How can a protein grip a surface where oily and charged side chains lie together? Covering aromatic rings releases ordered water, but burying a charge is costly unless it finds a partner. That was the problem posed by this site on a SnoaL-like protein from Actinomycetota, and the binder facing it was a nanobody. All structures were computed, and the verdicts on binding came from evaluating those models, not from experiments.

Target: MGTGSLAVVDAWLNAVNRRDADALQRLTHTQVQIAGPRGNGIMDRAVLADWLARAGFSADQLRWFCGGDGSVVVEQDARWTEVSSNDELGRACIASRFVIRDGRVASYQRHDDGLRAALTAAGLSTDDEVLDRAHH

Starting nanobody: EVQLVESGGGLVQPGGSLRLSCAASDYTFSILIMGWYRQAPGKGREFVAAISRGGITSYADSVKGRFTISRDNSKNTVYLQMNSLRAEDTAVYYCAALDSSYLDEFYWGQGTQVTVSS

This is the structural model for those sequences.
Amino acid sequence: MGTGSLAVVDAWLNAVNRRDADALQRLTHTQVQIAGPRGNGIMDRAVLADWLARAGFSADQLRWFCGGDGSVVVEQDARWTEVSSNDELGRACIASRFVIRDGRVASYQRHDDGLRAALTAAGLSTDDEVLDRAHH
Amino acid sequence: EVQLVESGGGLVQPGGSLRLSCAASDYTFSILIMGWYRQAPGKGREFVAAISRGGITSYADSVKGRFTISRDNSKNTVYLQMNSLRAEDTAVYYCAALDSSYLDEFYWGQGTQVTVSS
């Protein structure tokens, strides 16, 4: 049952893409680690619903990487839209780094400097790429 | 908190050119996306162009081929080169920036007027 980290992240990112705040919160620990200056450290998962309400973030997942300790890194083709108008605000290739514990997201960090930085931060390398997620 | 300062607007004849610039100040993290939006009198704000820190660009169809966005990452400054200007390009042009460090925050400048008149 340690094969579920990829499935949790996949469901979490799909919940983001469809703006399903309830599903997103159910897949996240009540206290979640989010790095950066606005909420560095442990935060209430409700900040994720606030995020969805103000930021039109969505992404196509490109490459997936998984460690044995619940770490997941996903390279993403990301897009931001204006929430009220759905007008494009920009696009970027980024990576997201997750830690999964007890079947829920315990940590989420975005790496806008790309995949290499995210892998290094996770202690992973390109050898950790998952090429066929259906068999995990 | 990111603060944005636009410059380069003005009055120009149809077919002319202008270059807008926008510098981000008071930043503590990388700025992922910088861009330009415009609002003509009585209309909603519309997307013009955006560029990511990695150089991925997006343009509105109405400006593609005439406008070029670029940025200097070391200065967190974005530029918009506007060529072949038309009367319908007349608008207030707003700089925007995405601070992606924590759960995305968008910041907007005060705007700079571009007027294209014959």

Numbering ran sequentially along each chain, without an antibody scheme. Each round mutated the incumbent, the best design so far.

Round one made Ala50→Val and Ile56→Val in CDR2, which were predicted to disfavor complex formation strongly relative to the starting design. Ala50 had grazed the target's Leu89 and Gly90, while Ile56 had rested on its Arg91 and Ala92. No reliable pose emerged. Crowding at 50 or lost packing at 56 may have been responsible.

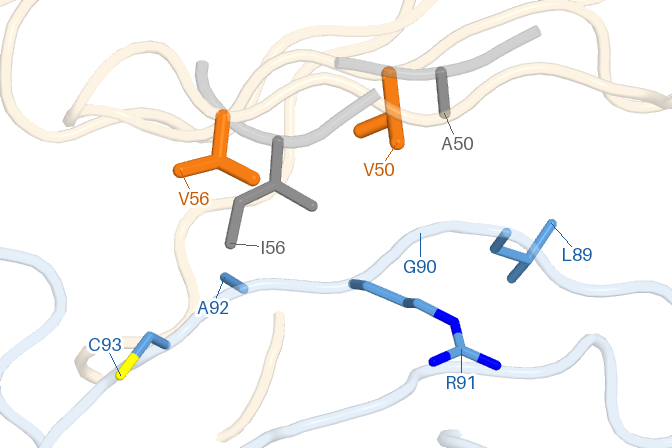
Ala50→Val and Ile56→Val near target residues Leu89 to Cys93, with old side chains gray, new ones orange and the target's residues blue. In every panel, a dashed line is a polar contact in that particular model; a bond that most other predictions lack is treated as absent in the text.

Round two combined Phe29→Ser in CDR1 with Phe106→Arg in CDR3. The expected effect was to leave binding about as it was, so the incumbent stayed. Phe29 had lacked a steady partner, and serine only brushed the target's Asp112. Arginine gave up Phe106's packing on the target's Trp80 and Leu89 for glancing contacts, suggesting that this ring was dispensable.

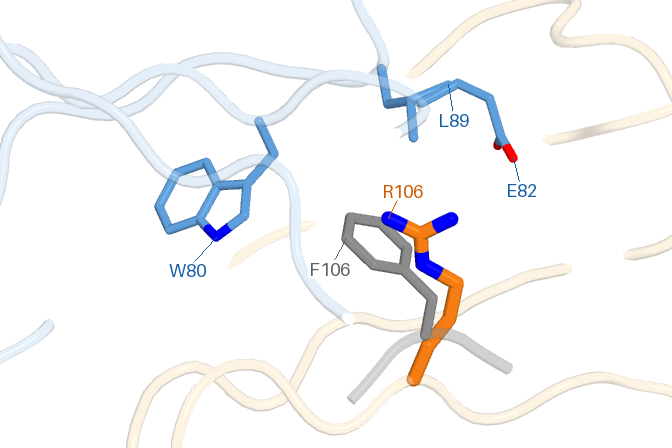
Phe106→Arg beside the target's Trp80, Glu82 and Leu89.

Round three tried Leu103→Pro and Phe106→Ser, and the model made binding neither stronger nor weaker, so neither was kept. Leu103, in CDR3, had lain against the target's Ile34, Val47, Trp51 and Tyr108. In a shifted pose, proline met the target's Ala55 and Trp80 instead, and Ser106 retained contact with its Leu89. New contacts, including a hydrogen bond from framework Tyr37 to the target's Glu88, perhaps compensated.

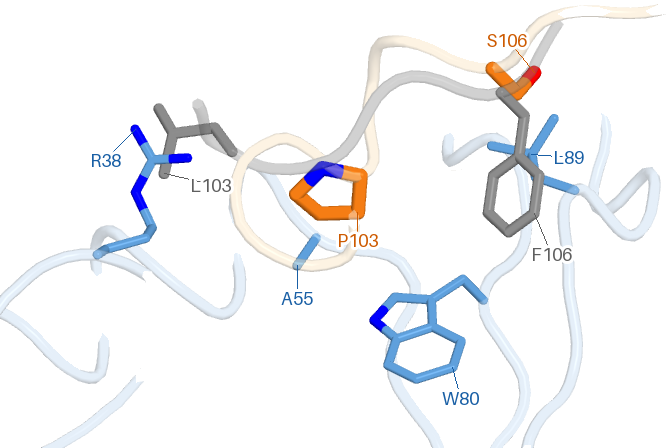
Leu103→Pro and Phe106→Ser near the target's Ala55, Trp80 and Leu89, with the old binder laid onto the new pose.

Round four brought Phe29→Met, Leu32→Arg, Tyr59→Arg and Tyr102→Lys. Together they seemed, in the prediction, to favor complex formation, and all entered the incumbent. Arg32, in CDR1, preserved leucine's packing on the target's Trp80, Ala92 and Asp112, adding a salt bridge and a hydrogen bond to that aspartate. Position 102 moved from the target's Ile34 to its Gly36, while Met29 and Arg59 made only faint contacts. The pose also shifted, letting Tyr37 hydrogen-bond to the target's Glu82. No single mutation could claim the gain.

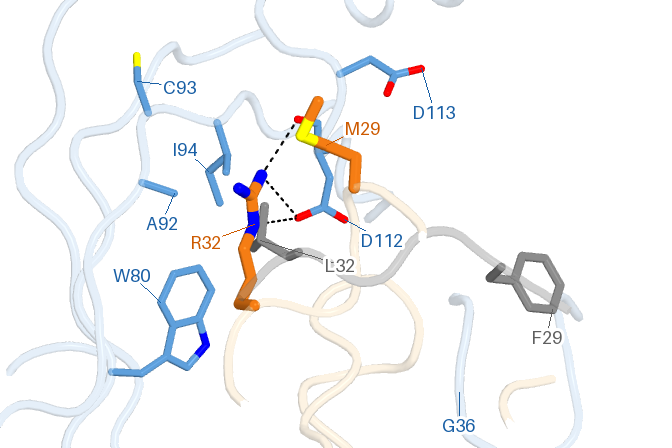
Leu32→Arg and Phe29→Met near the target's Trp80, Ala92 and Asp112.

In round five, the predicted effect of Ser30→Asn and Leu103→Ile was to weaken binding greatly. Ser30 had sat against the target's Asp112, and Leu103 against its Ile34, Trp51 and Tyr108. The variant could not be placed reliably. Isoleucine branches closer to the backbone and may have fitted poorly, although the asparagine could equally have been at fault.

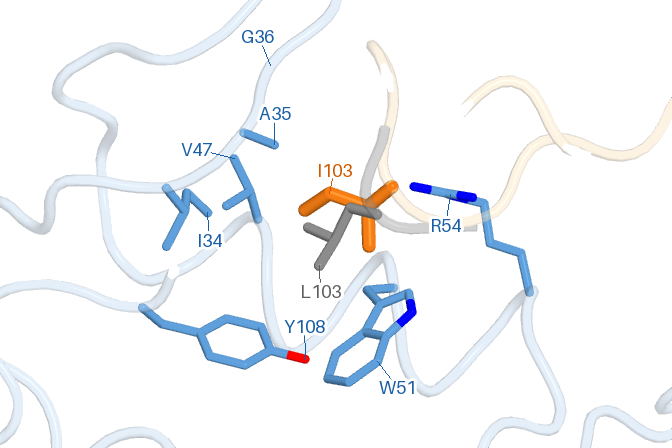
Leu103→Ile among the target's Ile34, Trp51 and Tyr108.

Round six paired Leu103→Met with Asp104→Ser, and there was reason to expect much weaker binding. Asp104 had hydrogen-bonded to the target's Trp51 and Trp80 and formed a salt bridge with its Arg110. Serine, short and neutral, could hardly do all three, while methionine reshaped the neighboring hydrophobic contact. No trustworthy pose remained.

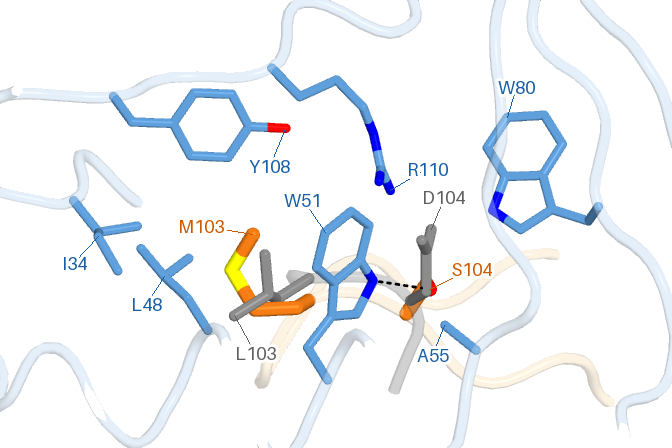
Leu103→Met and Asp104→Ser near the target's Trp51, Trp80 and Arg110.

Round seven introduced Arg32→Phe, Arg59→Tyr, Glu105→Lys and Phe106→Tyr, which were computed to disfavor the complex strongly. Of arginine's target partners, Phe32 kept only Asp112, without the polar bonds. Lys105 replaced a salt bridge to the target's Arg54 with a like charge that scarcely reached it. Tyr59 and Tyr106 offered little contact, and Tyr37 lost its hydrogen bond. These losses plausibly added up.

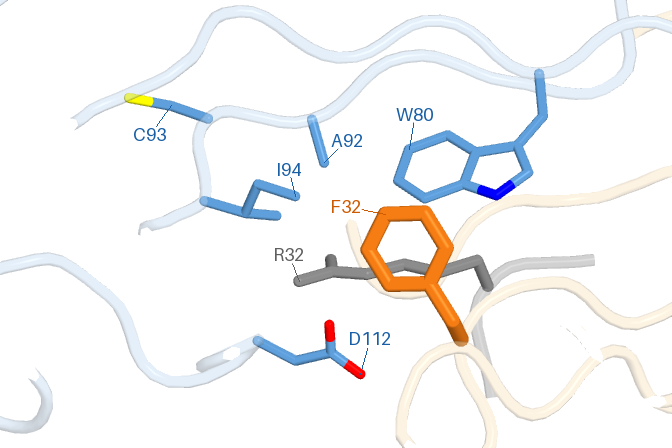
Arg32→Phe beside the target's Trp80, Ala92 and Asp112.

Round eight made Ser30→Tyr, Ser101→Asn, Leu103→Gly and Asp104→Gly. Their modelled effect was to weaken binding severely, and no dependable pose was found. The glycines removed both the hydrophobic contact and the carboxylate that engaged the target's tryptophans, and probably loosened CDR3. Enlarging two serines near the target's Asp112 may also have mattered.

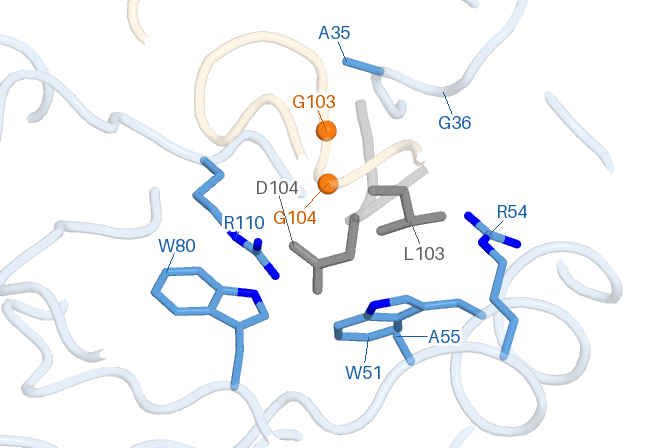
Leu103→Gly and Asp104→Gly near the target's Trp51, Trp80 and Arg110, with the variant laid onto the earlier design's pose.

Round nine tried Arg32→Val and Glu105→Tyr, which were expected to make binding stronger and joined the incumbent. Valine still touched the target's Trp80 and Ala92, and tyrosine its Pro37, but the salt bridges to its Asp112 and Arg54 were gone. Neither bridge, then, seemed essential. Nonpolar packing may have been worth more here, with the binder's Ile33, Phe47 and Ala50 gaining contacts on the target's Gly90, Asp87 and Leu89, respectively.

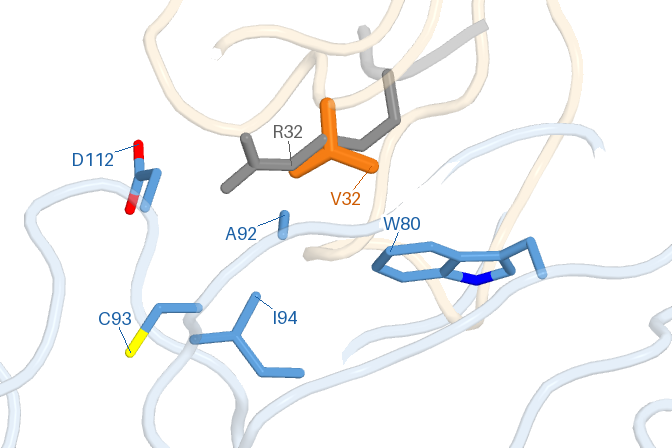
Arg32→Val beside the target's Trp80, Ala92 and Asp112.

Round ten added Ser58→Asn in CDR2 and Ser101→Lys in CDR3. Relative to the incumbent they were predicted to favor complex formation, and both were carried forward. Ser58 had hydrogen-bonded to the backbone of the target's Glu88 and Leu89, where asparagine now packed instead. Ser101 had made only marginal contacts, whereas lysine reached the target's Asp112. Opposite charges may have helped, though no salt bridge appeared.

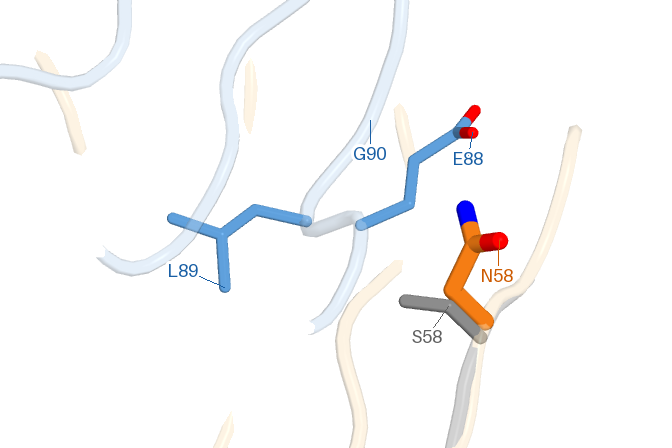
Ser58→Asn beside the target's Glu88, Leu89 and Gly90.

In round eleven, the expected effect of Ile33→Leu and Lys101→Asp was to weaken binding. Leucine kept isoleucine's target partners, Trp80, Leu89 and Gly90, but aspartate put a negative charge beside the target's Asp112. Repulsion was the likelier explanation, though it was not tested alone. The binder's Ser52 and Arg53 also lost hydrogen bonds to the target backbone at Arg91 and Cys93.

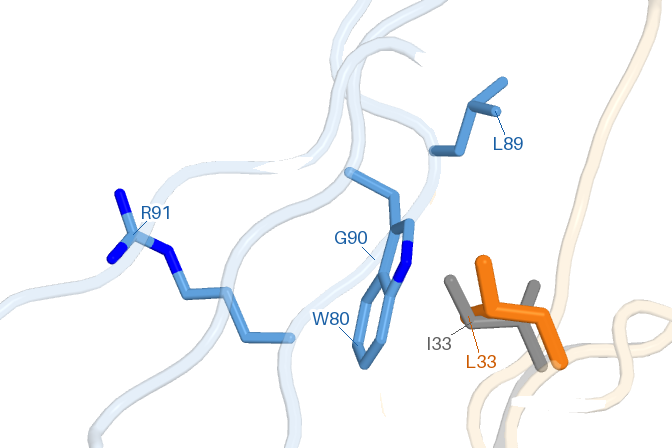
Ile33→Leu against the target's Trp80, Leu89 and Gly90.

Round twelve combined Val32→Pro with Leu103→Gln, and the model gave reason to expect far weaker binding. Proline kept the target's Trp80 but left its Ala92. Glutamine gained a hydrogen bond to the target's Arg54 while abandoning its Ile34, Trp51 and Tyr108, apparently a poor exchange. Hydrogen bonds from the binder's Tyr37, Ser52 and Arg53 disappeared too.

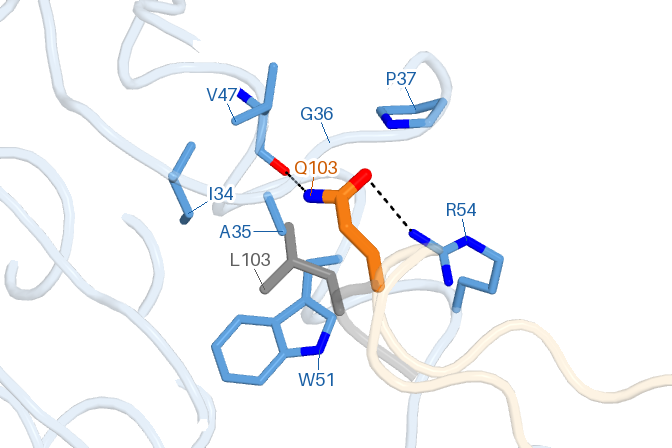
Leu103→Gln near the target's Ile34, Trp51 and Arg54.

Round thirteen made Ile33→Pro and Tyr105→Trp, which in the prediction strongly disfavored the complex. Tryptophan still lay on the target's Pro37, but proline held none of Ile33's contacts. The pose shifted, and the binder's Ser30 and Val32 lost their packing as well. Proline's constrained backbone may have distorted CDR1.

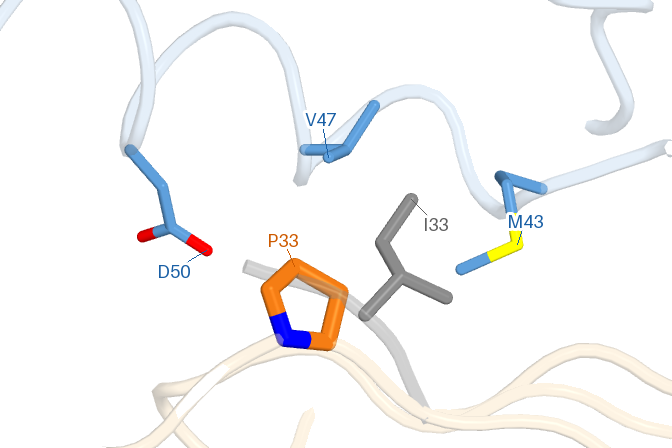
Ile33→Pro with the target's Met43, Val47 and Asp50, the old binder laid onto the new pose.

In round fourteen, the computed effect of Ser100→Trp and Leu103→Glu was to weaken binding sharply, leaving no credible pose. Ser100 had nestled against the target's Trp80, with a backbone hydrogen bond to its Arg110. Tryptophan may have been too large there, and glutamate would have brought a charge into leucine's hydrophobic surroundings.

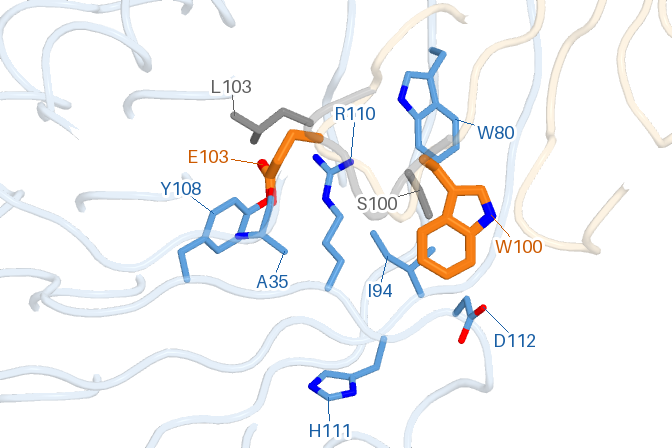
Leu103→Glu and Ser100→Trp near the target's Trp80, Tyr108 and Arg110.

Round fifteen tried Asn58→Asp and Lys101→Arg, which were expected to make binding much weaker. Again the pose was uncertain. Asn58 had touched the target's Glu88, so aspartate may have been repelled. Arginine retained the charge that lysine had held near the target's Asp112, but its bulkier tip could not be ruled out as a cause.

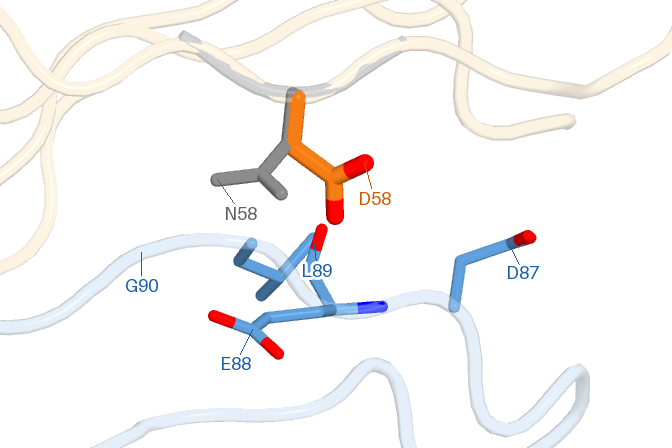
Asn58→Asp near the target's Asp87, Glu88 and Leu89, with the variant laid onto the earlier design's pose.

The round-ten design was therefore the best, with a confidently modelled interface and predicted binding far above the start. Its net mutations were Phe29→Met, Leu32→Val, Ser58→Asn, Tyr59→Arg, Ser101→Lys, Tyr102→Lys and Glu105→Tyr.

Final nanobody: EVQLVESGGGLVQPGGSLRLSCAASDYTMSIVIMGWYRQAPGKGREFVAAISRGGITNRADSVKGRFTISRDNSKNTVYLQMNSLRAEDTAVYYCAALDSKKLDYFYWGQGTQVTVSS

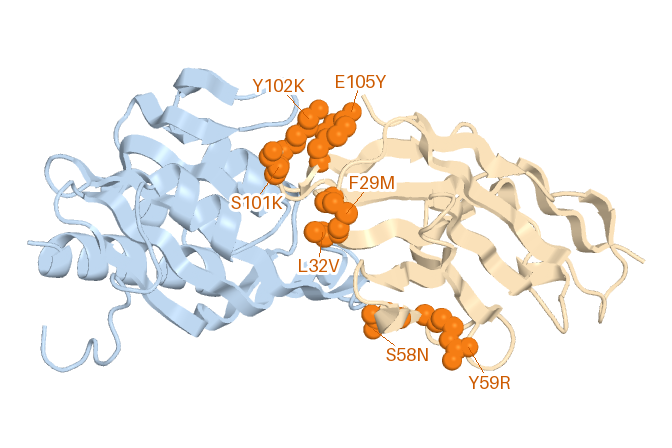
The final complex, with the target pale blue, the binder pale orange and side chains that differ from the start as orange spheres.

Because mutations always came in groups, preferences at single positions remained inferences. The predictions favored a CDR3 anchored by Leu103 against the target's Ile34, Trp51 and Tyr108, and by Asp104 bonded to its Trp51, Trp80 and Arg110. Only proline at 103 was tolerated as a replacement, in the starting design and with a shifted pose. They also favored compact nonpolar side chains, Val32 and Ile33, on the target's Trp80 and the strand from Leu89 to Ala92, supported by hydrogen bonds from the binder's Tyr37, Ser52 and Arg53. Around that core they preferred a small residue at 100, lysine at 101, neutral asparagine at 58 and tyrosine at 105. They argued against removing the carboxylate at 104, putting glycine or polar residues at 103, introducing proline at 32 or 33, and placing new acids beside the target's Glu88 or Asp112.